The target was the flavin reductase (DIM6/NTAB) family NADH-FMN oxidoreductase RutF from Micromonospora, or possibly one domain of it, with the sequence: MDEDDLSVPHRPDTGWLCADCARPWPCPIFRGRLRILYHRESDKLVTFMEHFRERAAEELTDLSPAEIEARFLGWISDPPPRRRLRSI

The binding site spanned helices and loops, with hydrophobic side chains alongside charged ones. The starting binder was a nanobody (VHH) of 118 residues: QVQLQESGGGLVQAGGSLRLSCAGSGRTSSISKVAWFRQAPGKEREFVSSIELSSGTTVYRDSVKGRFTIARDNAANAVYLQMNSLKPEDTAVYYCAAIDYRTLIIYWGQGTQVTVSS

Backbone model:
């Protein structure tokens, strides 16, 4: 179970890894937070993430355009699973 | 650093009203979106309402639409949630959250209790 500890920021480091869990940013926890923050606003969440996708594409040159798109945008399509957002 | 403080919760009878406030302090200039969530005992935290600060665009959970209004309080550097026609099922701890678009930090308040008696 992934417990979302809200005291942990899960922001990106300079290499686009999550500074707190070392997974590729946006990490699964941060994705969940963005989904609930952008409830019913997937179009605006895509717009928000597009700025980061563009920057990341310039910096992560070892990833294909398809890999970049999947990582930054591809996760937005579904409603959040109920268990992921449980407060600790 | 940003700190969010909720206020305005309390006990109210069904049909009554409360106004919650989410006051921001610290470096709030890059806060782009503020949202309210609520969590009842034994349940998962659920979305209530949000406001995009630049555009004024608002979103509401279906069960509160028409009863709750989210708005920016420019004078107080805050966002409020006006809750009208309250029902016992609105009973929960209400949290505000805000995202800083520059740092990508999401800040959460400590919560305020709303209890609606039948």
């Amino acid at each position: 179970m992934d417990e979302d500890d809200l005291s942990v920021p899960h922001r990106p480091d300079t290499g686009w890894l999550c500074a707190d869990c070392a997974r590729p940013w946006p990490c699964p926890i941060f994705r969940g937070r963005l989904r609930i923050l952008y409830h019913r606003e997937s179009d605006k969440l895509v717009t928000f993430m597009e700025h980061f996708r563009e920057r990341a594409a310039e910096e992560l040159t070892d990833l294909s355009p398809a890999e970049i798109e999947a990582r930054f945008l591809g996760w937005i399509s579904d409603p959040p699973p109920r268990r992921r957002l449980r407060s600790i | 650093q940003v700190q969010l403080q909720e206020s305005g919760g309390g006990l109210v009878q069904a049909g009554g009203s409360l106004r919650l406030s989410c006051a921001g302090s610290g470096r709030t200039s890059s806060i782009s979106k503020v949202a309210w969530f609520r969590q009842a005992p034994g349940k998962e935290r659920e979305f209530v309402s949000s406001i995009e600060l630049s555009s004024g665009t608002t979103v509401y959970r279906d069960s509160v639409k028409g009863r709750f209004t989210i708005a920016r309080d420019n004078a107080a550097n805050a966002v409020y949630l006006q809750m009208n026609s309250l029902k016992p099922e609105d009973t929960a701890v209400y949290y505000c959250a805000a995202i800083d678009y520059r740092t990508l930090i999401i800040y959460w308040g400590q919560g305020t209790q709303v209890t609606v008696s039948s």

Residues were numbered sequentially along each chain, not by an antibody scheme. Every structure and every judgement of binding was computed rather than measured.

In the starting model, the binder's CDR3 lay against target P12, W25, F30, L37, F48 and F52, while its framework met target L6, I36, L37 and H39. Binder K33 and D62 formed salt bridges with target E41 and R40, respectively. Each design was compared with the parent sequence, the best obtained up to that point.

## Design 1: K33R

With K33R in place, the binder was predicted to underperform the parent sequence. Like lysine, arginine at this CDR1 position rested against target L37 and Y38 and paired with E41, so the contacts did not explain the loss.

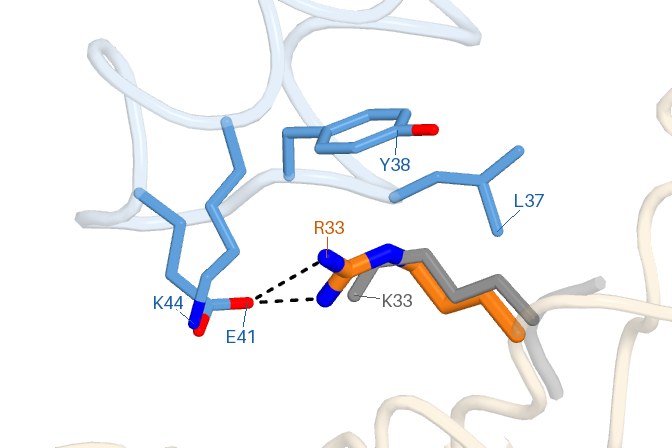
Binder edit K33R, with the old side chain in gray, the new in orange, and target L37, Y38, E41 and K44 in blue. Throughout, dashed lines are the polar contacts of just the one model drawn; the description keeps to bonds found in a majority of the models.

## Design 2: V59W and L104R

When introduced together, V59W and L104R severely impaired predicted binding. In the parent, V59 in CDR2 contacted target H39 and E41, and L104 in CDR3 sat among target P12, W25, F48 and F52. The variant could not be placed reliably. A charge in that nonpolar cluster was a plausible cause, as was the bulk of tryptophan.

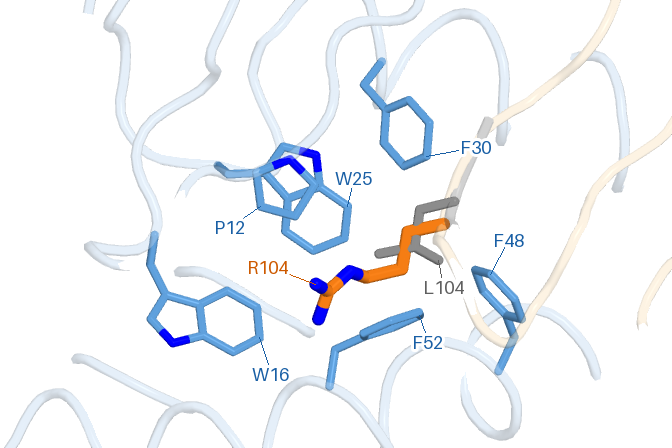
Binder edit L104R with target P12, W25, F30, F48 and F52.

## Design 3: Y101L

When Y101L was introduced into the parent sequence, modelled binding was weakened. The CDR3 tyrosine had only grazed target F48 and F52, whereas leucine settled against F48. Binder T57 gained contact with target K44, but binder L104 lost target F48, suggesting that one hydrophobic contact had come at the expense of another.

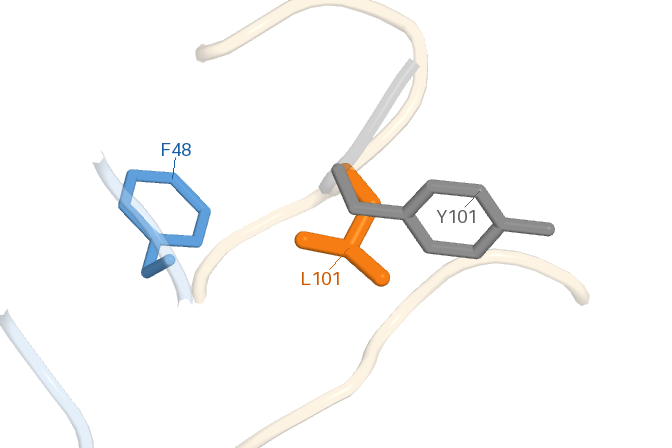
Binder edit Y101L beside target F48.

## Design 4: L104N and I106L

The binder with L104N and I106L was computed to fall short of the parent sequence. N104 kept target F48 and F52 but lost P12 and W25. Also in CDR3, L106 kept target F30 and exchanged R33 for L34, L37 and F48. The framework gained contacts too, so the loss may have reflected a polar amide replacing leucine, although neither edit was tested alone.

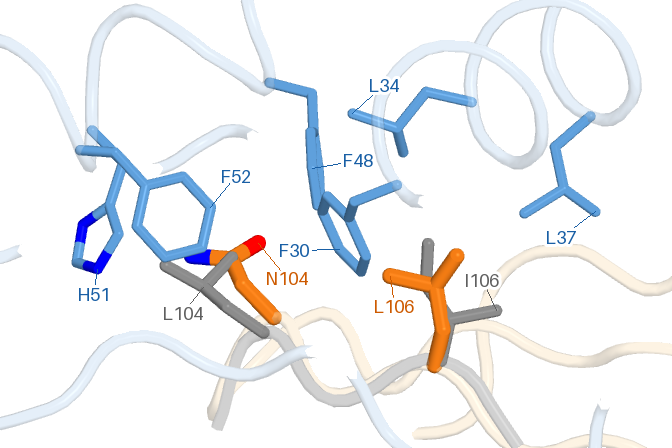
Binder edits L104N and I106L with target F30, L34, L37, F48 and F52, the old binder superimposed on the new pose.

## Design 5: S50I and V59R

The variant carrying S50I and V59R was expected to bind far more weakly than the parent sequence. In CDR2, S50 had lain at the edge of target L37 and E41, and V59 against target H39 and E41. No dependable complex emerged. Isoleucine may have crowded the interface, or arginine may have been repelled by target R40 and K44.

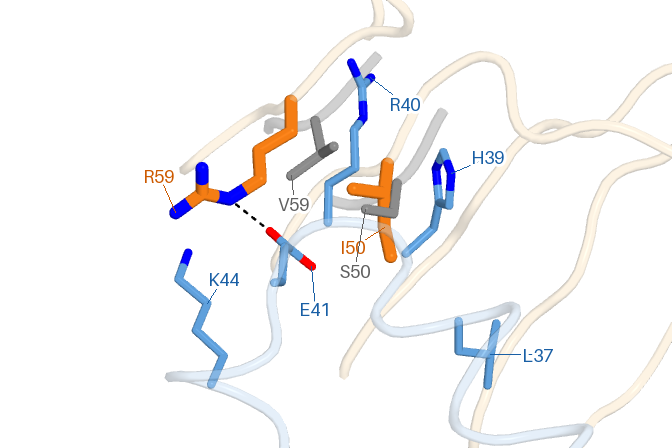
Binder edits V59R and S50I with target L37, H39, R40, E41 and K44.

## Design 6: K33S and T103V

Compared with the parent sequence, K33S and T103V produced much looser predicted binding, and the binder's placement became uncertain. Serine was presumably too short to replace lysine against target L37 and Y38, and had no charge to pair with E41. T103 in CDR3 had only brushed target R11, but its replacement may also have contributed.

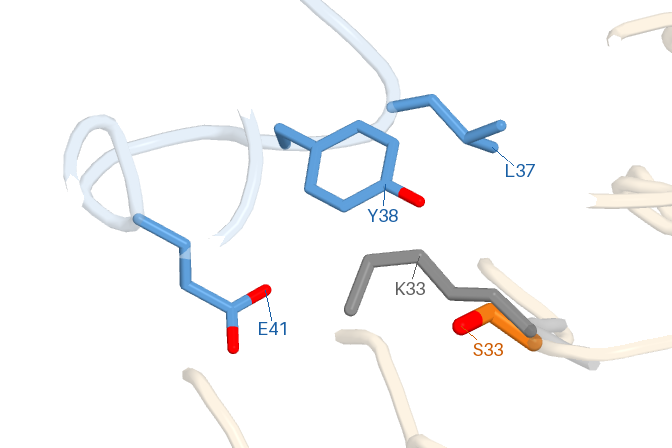
Binder edit K33S with target L37, Y38 and E41, the variant superimposed on the earlier pose.

## Design 7: K33R and A35M

With K33R and A35M in place, the binder fell far below the parent sequence in the prediction, and no clear binding mode was found. A35 in CDR1 had made slight contact with target L37. Since K33R alone had cost less, methionine probably added to the damage, perhaps for lack of room.

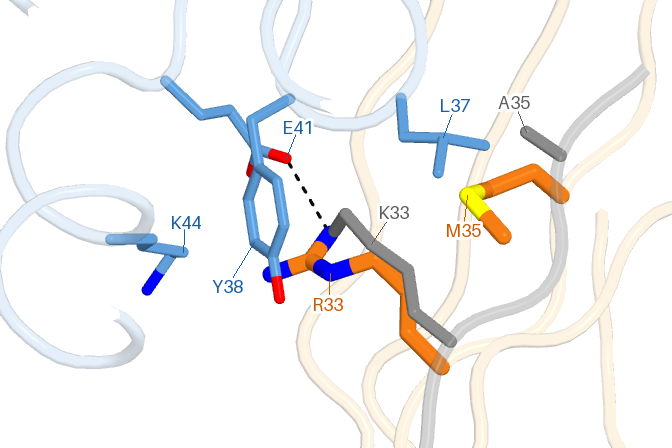
Binder edits K33R and A35M with target L37, Y38, E41 and K44.

## Design 8: S32V and T57S

When introduced into the binder, S32V and T57S improved predicted binding. S32 in CDR1 had lacked a steady partner, whereas valine reached target F48, and binder I106 gained target L37. Position 57 in CDR2 remained marginal to target E41 and K44. Added hydrophobic contact was a plausible explanation, although the edits were not separated. Both were carried forward.

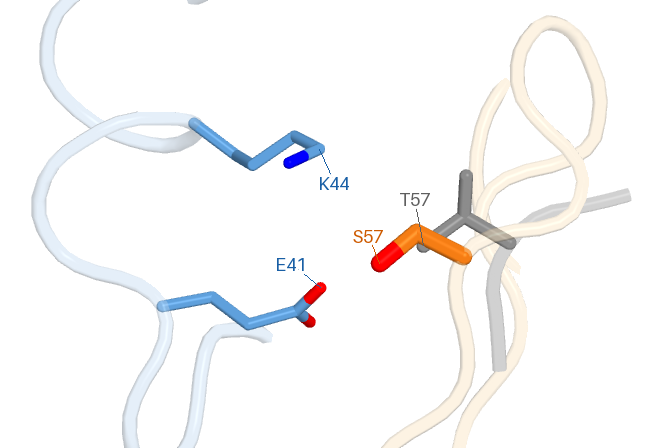
Binder edit T57S with target E41 and K44.

## Design 9: K33R and Y101D

When K33R and Y101D were introduced into the new parent sequence, modelled binding was improved. Binder R33 preserved the contacts with target L37 and Y38 and the salt bridge to E41, and D101 lay against target F48 as tyrosine had. These unchanged contacts did not explain the gain. K33R had been unfavorable earlier, so either Y101D or the altered background may have mattered. Both edits were retained.

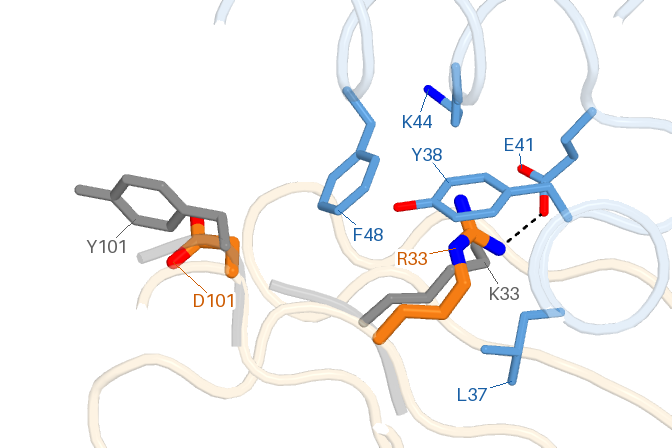
Binder edits K33R and Y101D with target L37, Y38, E41, K44 and F48.

## Design 10: L104F

The binder with L104F was predicted to underperform the parent sequence by a wide margin. Phenylalanine retained target P12, W25 and F52 but lost F48. Hydrophobicity alone thus appeared insufficient, and the larger, flat ring probably fitted the cluster poorly.

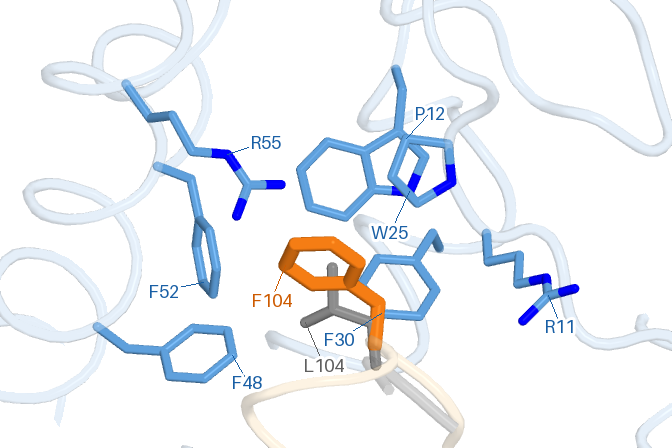
Binder edit L104F with target P12, W25, F30, F48 and F52.

## Design 11: S55G

The S55G variant was expected to bind on par with the parent sequence. This CDR2 serine had only skimmed target K44, and glycine made no lasting contact, suggesting that the side chain contributed little. The edit was not kept.

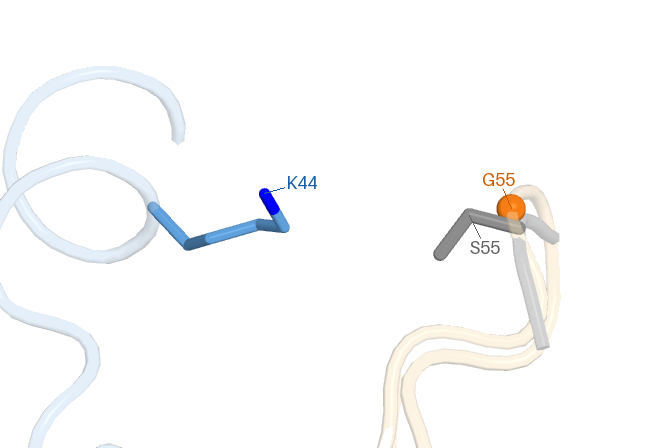
Binder edit S55G beside target K44.

## Design 12: S50I and L104D

Relative to the parent sequence, S50I and L104D produced far looser computed binding, without a trustworthy arrangement of the chains. Isoleucine removed the hydroxyl through which S50 now hydrogen-bonded to target E41. Aspartate put a charge where leucine had met target P12, W25, F48 and F52. Either change could have been costly.

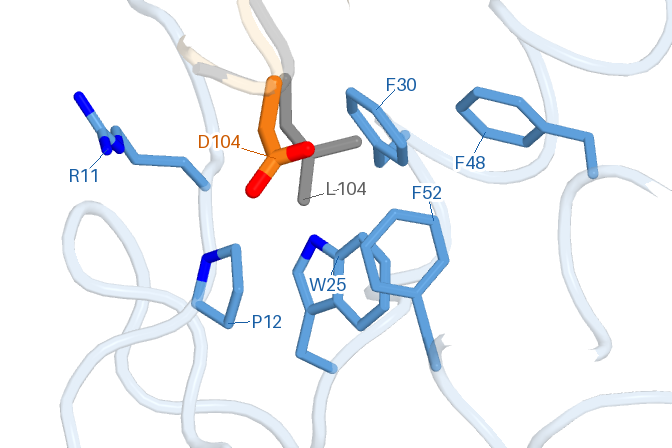
Binder edit L104D with target P12, W25, F48 and F52, the variant superimposed on the earlier pose.

## Design 13: E52Q

With E52Q in place, the binder was modelled as weaker than the parent sequence. E52 in CDR2 had leaned on target K44 and formed a salt bridge with it, whereas glutamine made only glancing contact with target Y38 and K44. As the two side chains are similar in size, the lost charge was the likely cause.

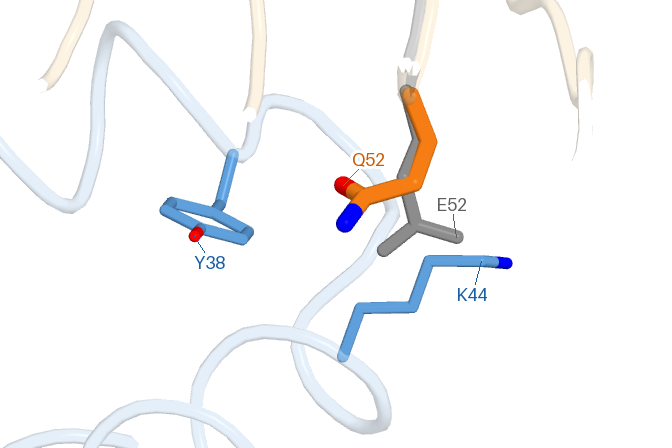
Binder edit E52Q with target Y38 and K44.

## Design 14: I105K

When introduced into the binder, I105K greatly impaired predicted binding and left its position unresolved. The CDR3 isoleucine had been in light contact with target P9 and R11. Repulsion between lysine and target R11 was a possible explanation.

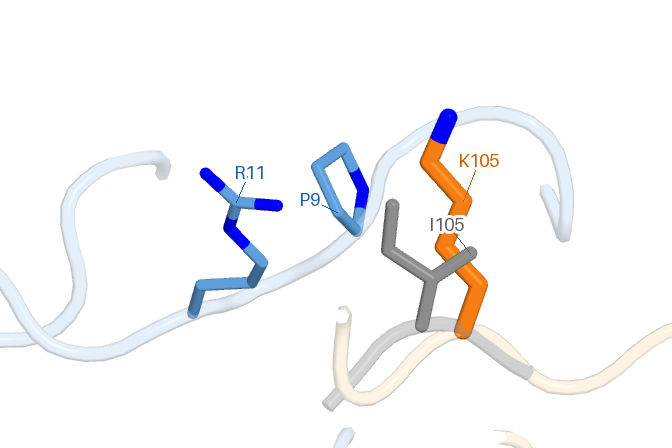
Binder edit I105K with target P9 and R11.

## Design 15: T103S and L104F

When T103S and L104F were introduced into the parent sequence, modelled binding was sharply weakened, and no reliable complex was obtained. T103 had bordered target R11, while L104 had occupied the target's aromatic cluster. L104F alone had already caused a large loss, so the effect of T103S could not be judged.

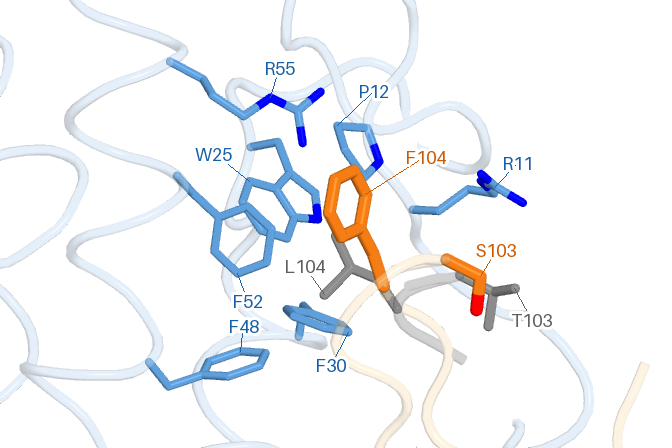
Binder edits L104F and T103S with target R11, P12, W25, F48 and F52.

## Design 16: S50H and T103R

The binder with S50H and T103R was computed to trail the parent sequence. Histidine traded serine's hydrogen bond to target E41 for one to the H39 backbone, and contacted target L37, Y38, H39 and E41. R103 lost threonine's faint contact with target R11. Binder A35 and F37 gained contacts, but binder R33 came close to target K44, and these like charges may have offset the extra packing.

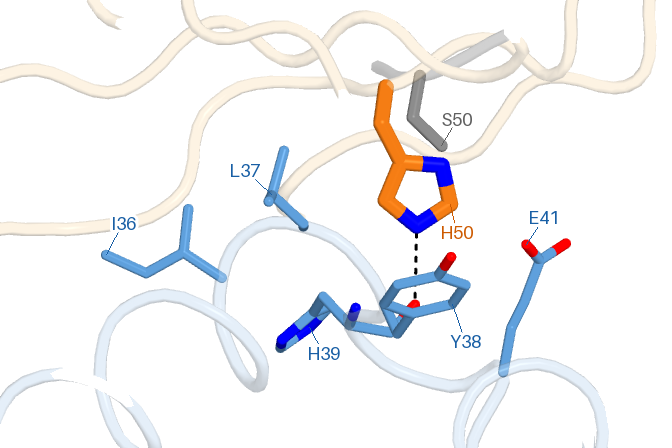
Binder edit S50H with target I36, L37, Y38, H39 and E41.

## Design 17: T103N

The T103N variant was expected to bind much more weakly than the parent sequence, and could not be positioned with confidence. Threonine's slight contact with target R11 did not explain so large an effect. Its branched side chain may instead have helped to shape CDR3.

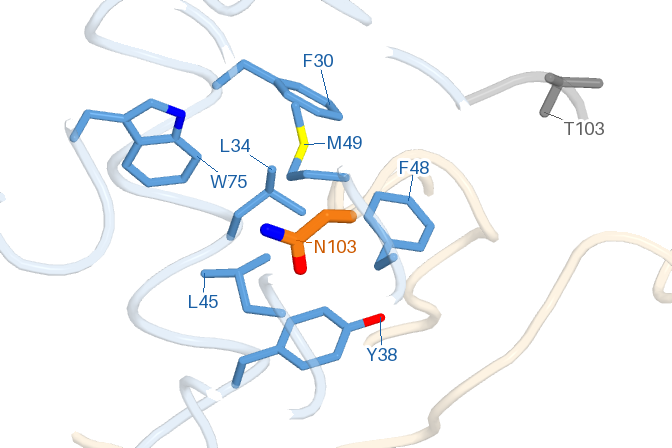
Binder edit T103N with target F30, L34, Y38, L45 and F48, the variant superimposed on the earlier pose.

## Design 18: L104P

Compared with the parent sequence, L104P produced far tighter predicted binding. Proline kept target P12, W25, F48 and F52 and added F30, while binder T103 settled against target R11. Its compact, nonpolar ring probably suited the aromatic cluster better than the larger or polar alternatives, and may also have stiffened the loop. The edit was carried forward.

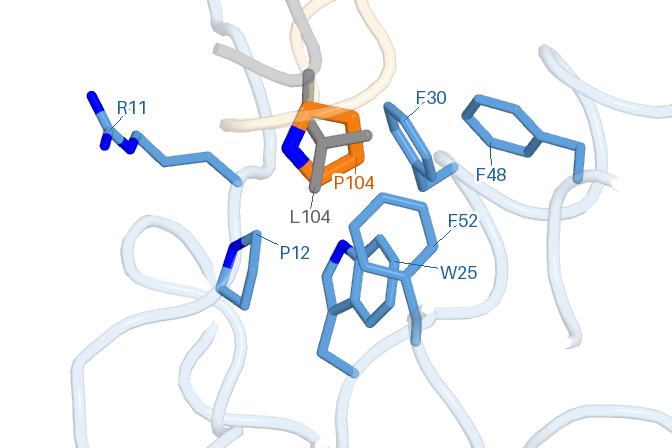
Binder edit L104P with target R11, P12, W25, F30, F48 and F52.

## Design 19: D101L

With D101L in place, the binder was predicted to roughly match the parent sequence. Leucine pressed against target F48, H51 and F52, which aspartate had scarcely reached, and binder T103 gained a backbone hydrogen bond to target R11. However, binder P104 lost target F30 and F48, so gains and losses may have cancelled. The edit was not kept.

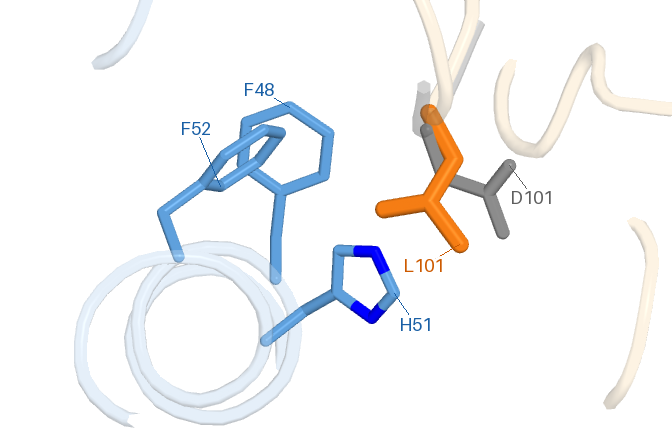
Binder edit D101L with target F48, H51 and F52.

## The resulting interface

Design 18 was the best overall and was predicted to bind far better than the starting nanobody. It carried S32V, K33R, T57S, Y101D and L104P: QVQLQESGGGLVQAGGSLRLSCAGSGRTSSIVRVAWFRQAPGKEREFVSSIELSSGSTVYRDSVKGRFTIARDNAANAVYLQMNSLKPEDTAVYYCAAIDDRTPIIYWGQGTQVTVSS

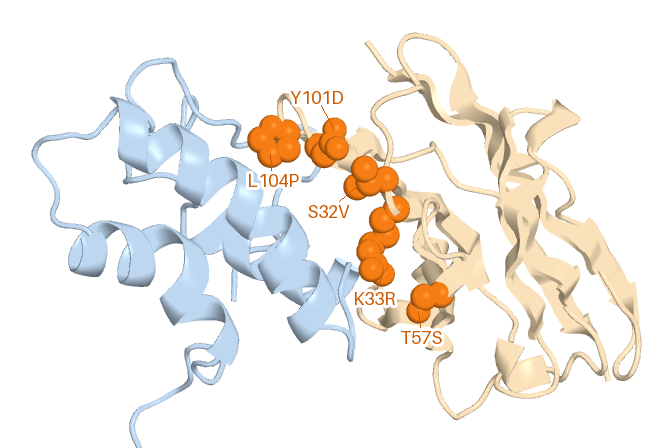
The whole final complex, with the target in pale blue, the binder in pale orange and side chains that differ from the start as orange spheres.

The predictions favored a compact, nonpolar residue at binder position 104, best of all proline, against target P12, W25, F30, F48 and F52. Binder V32, I99 and I106 extended this hydrophobic contact across target F30, L37 and F48, while T103 and I105 met target R11. The framework aromatics F37, F47 and W108 also lined the interface but were never varied.

On the polar side, the favored binder had a positive side chain at position 33 and a hydroxyl at 57 facing target E41, with acidic E52 beside target K44 and D62 paired with target R40. Designs that enlarged binder A35, S50 or V59 fared worse, although always alongside another edit.

The predictions disfavored phenylalanine at binder position 104, asparagine at 103, lysine at 105 and loss of the charge at 52, as well as every design with a polar or charged residue at 104. Added contacts did not by themselves improve predicted binding, as leucine at 101 showed when it reached target F48 and binder residue 104 lost that partner.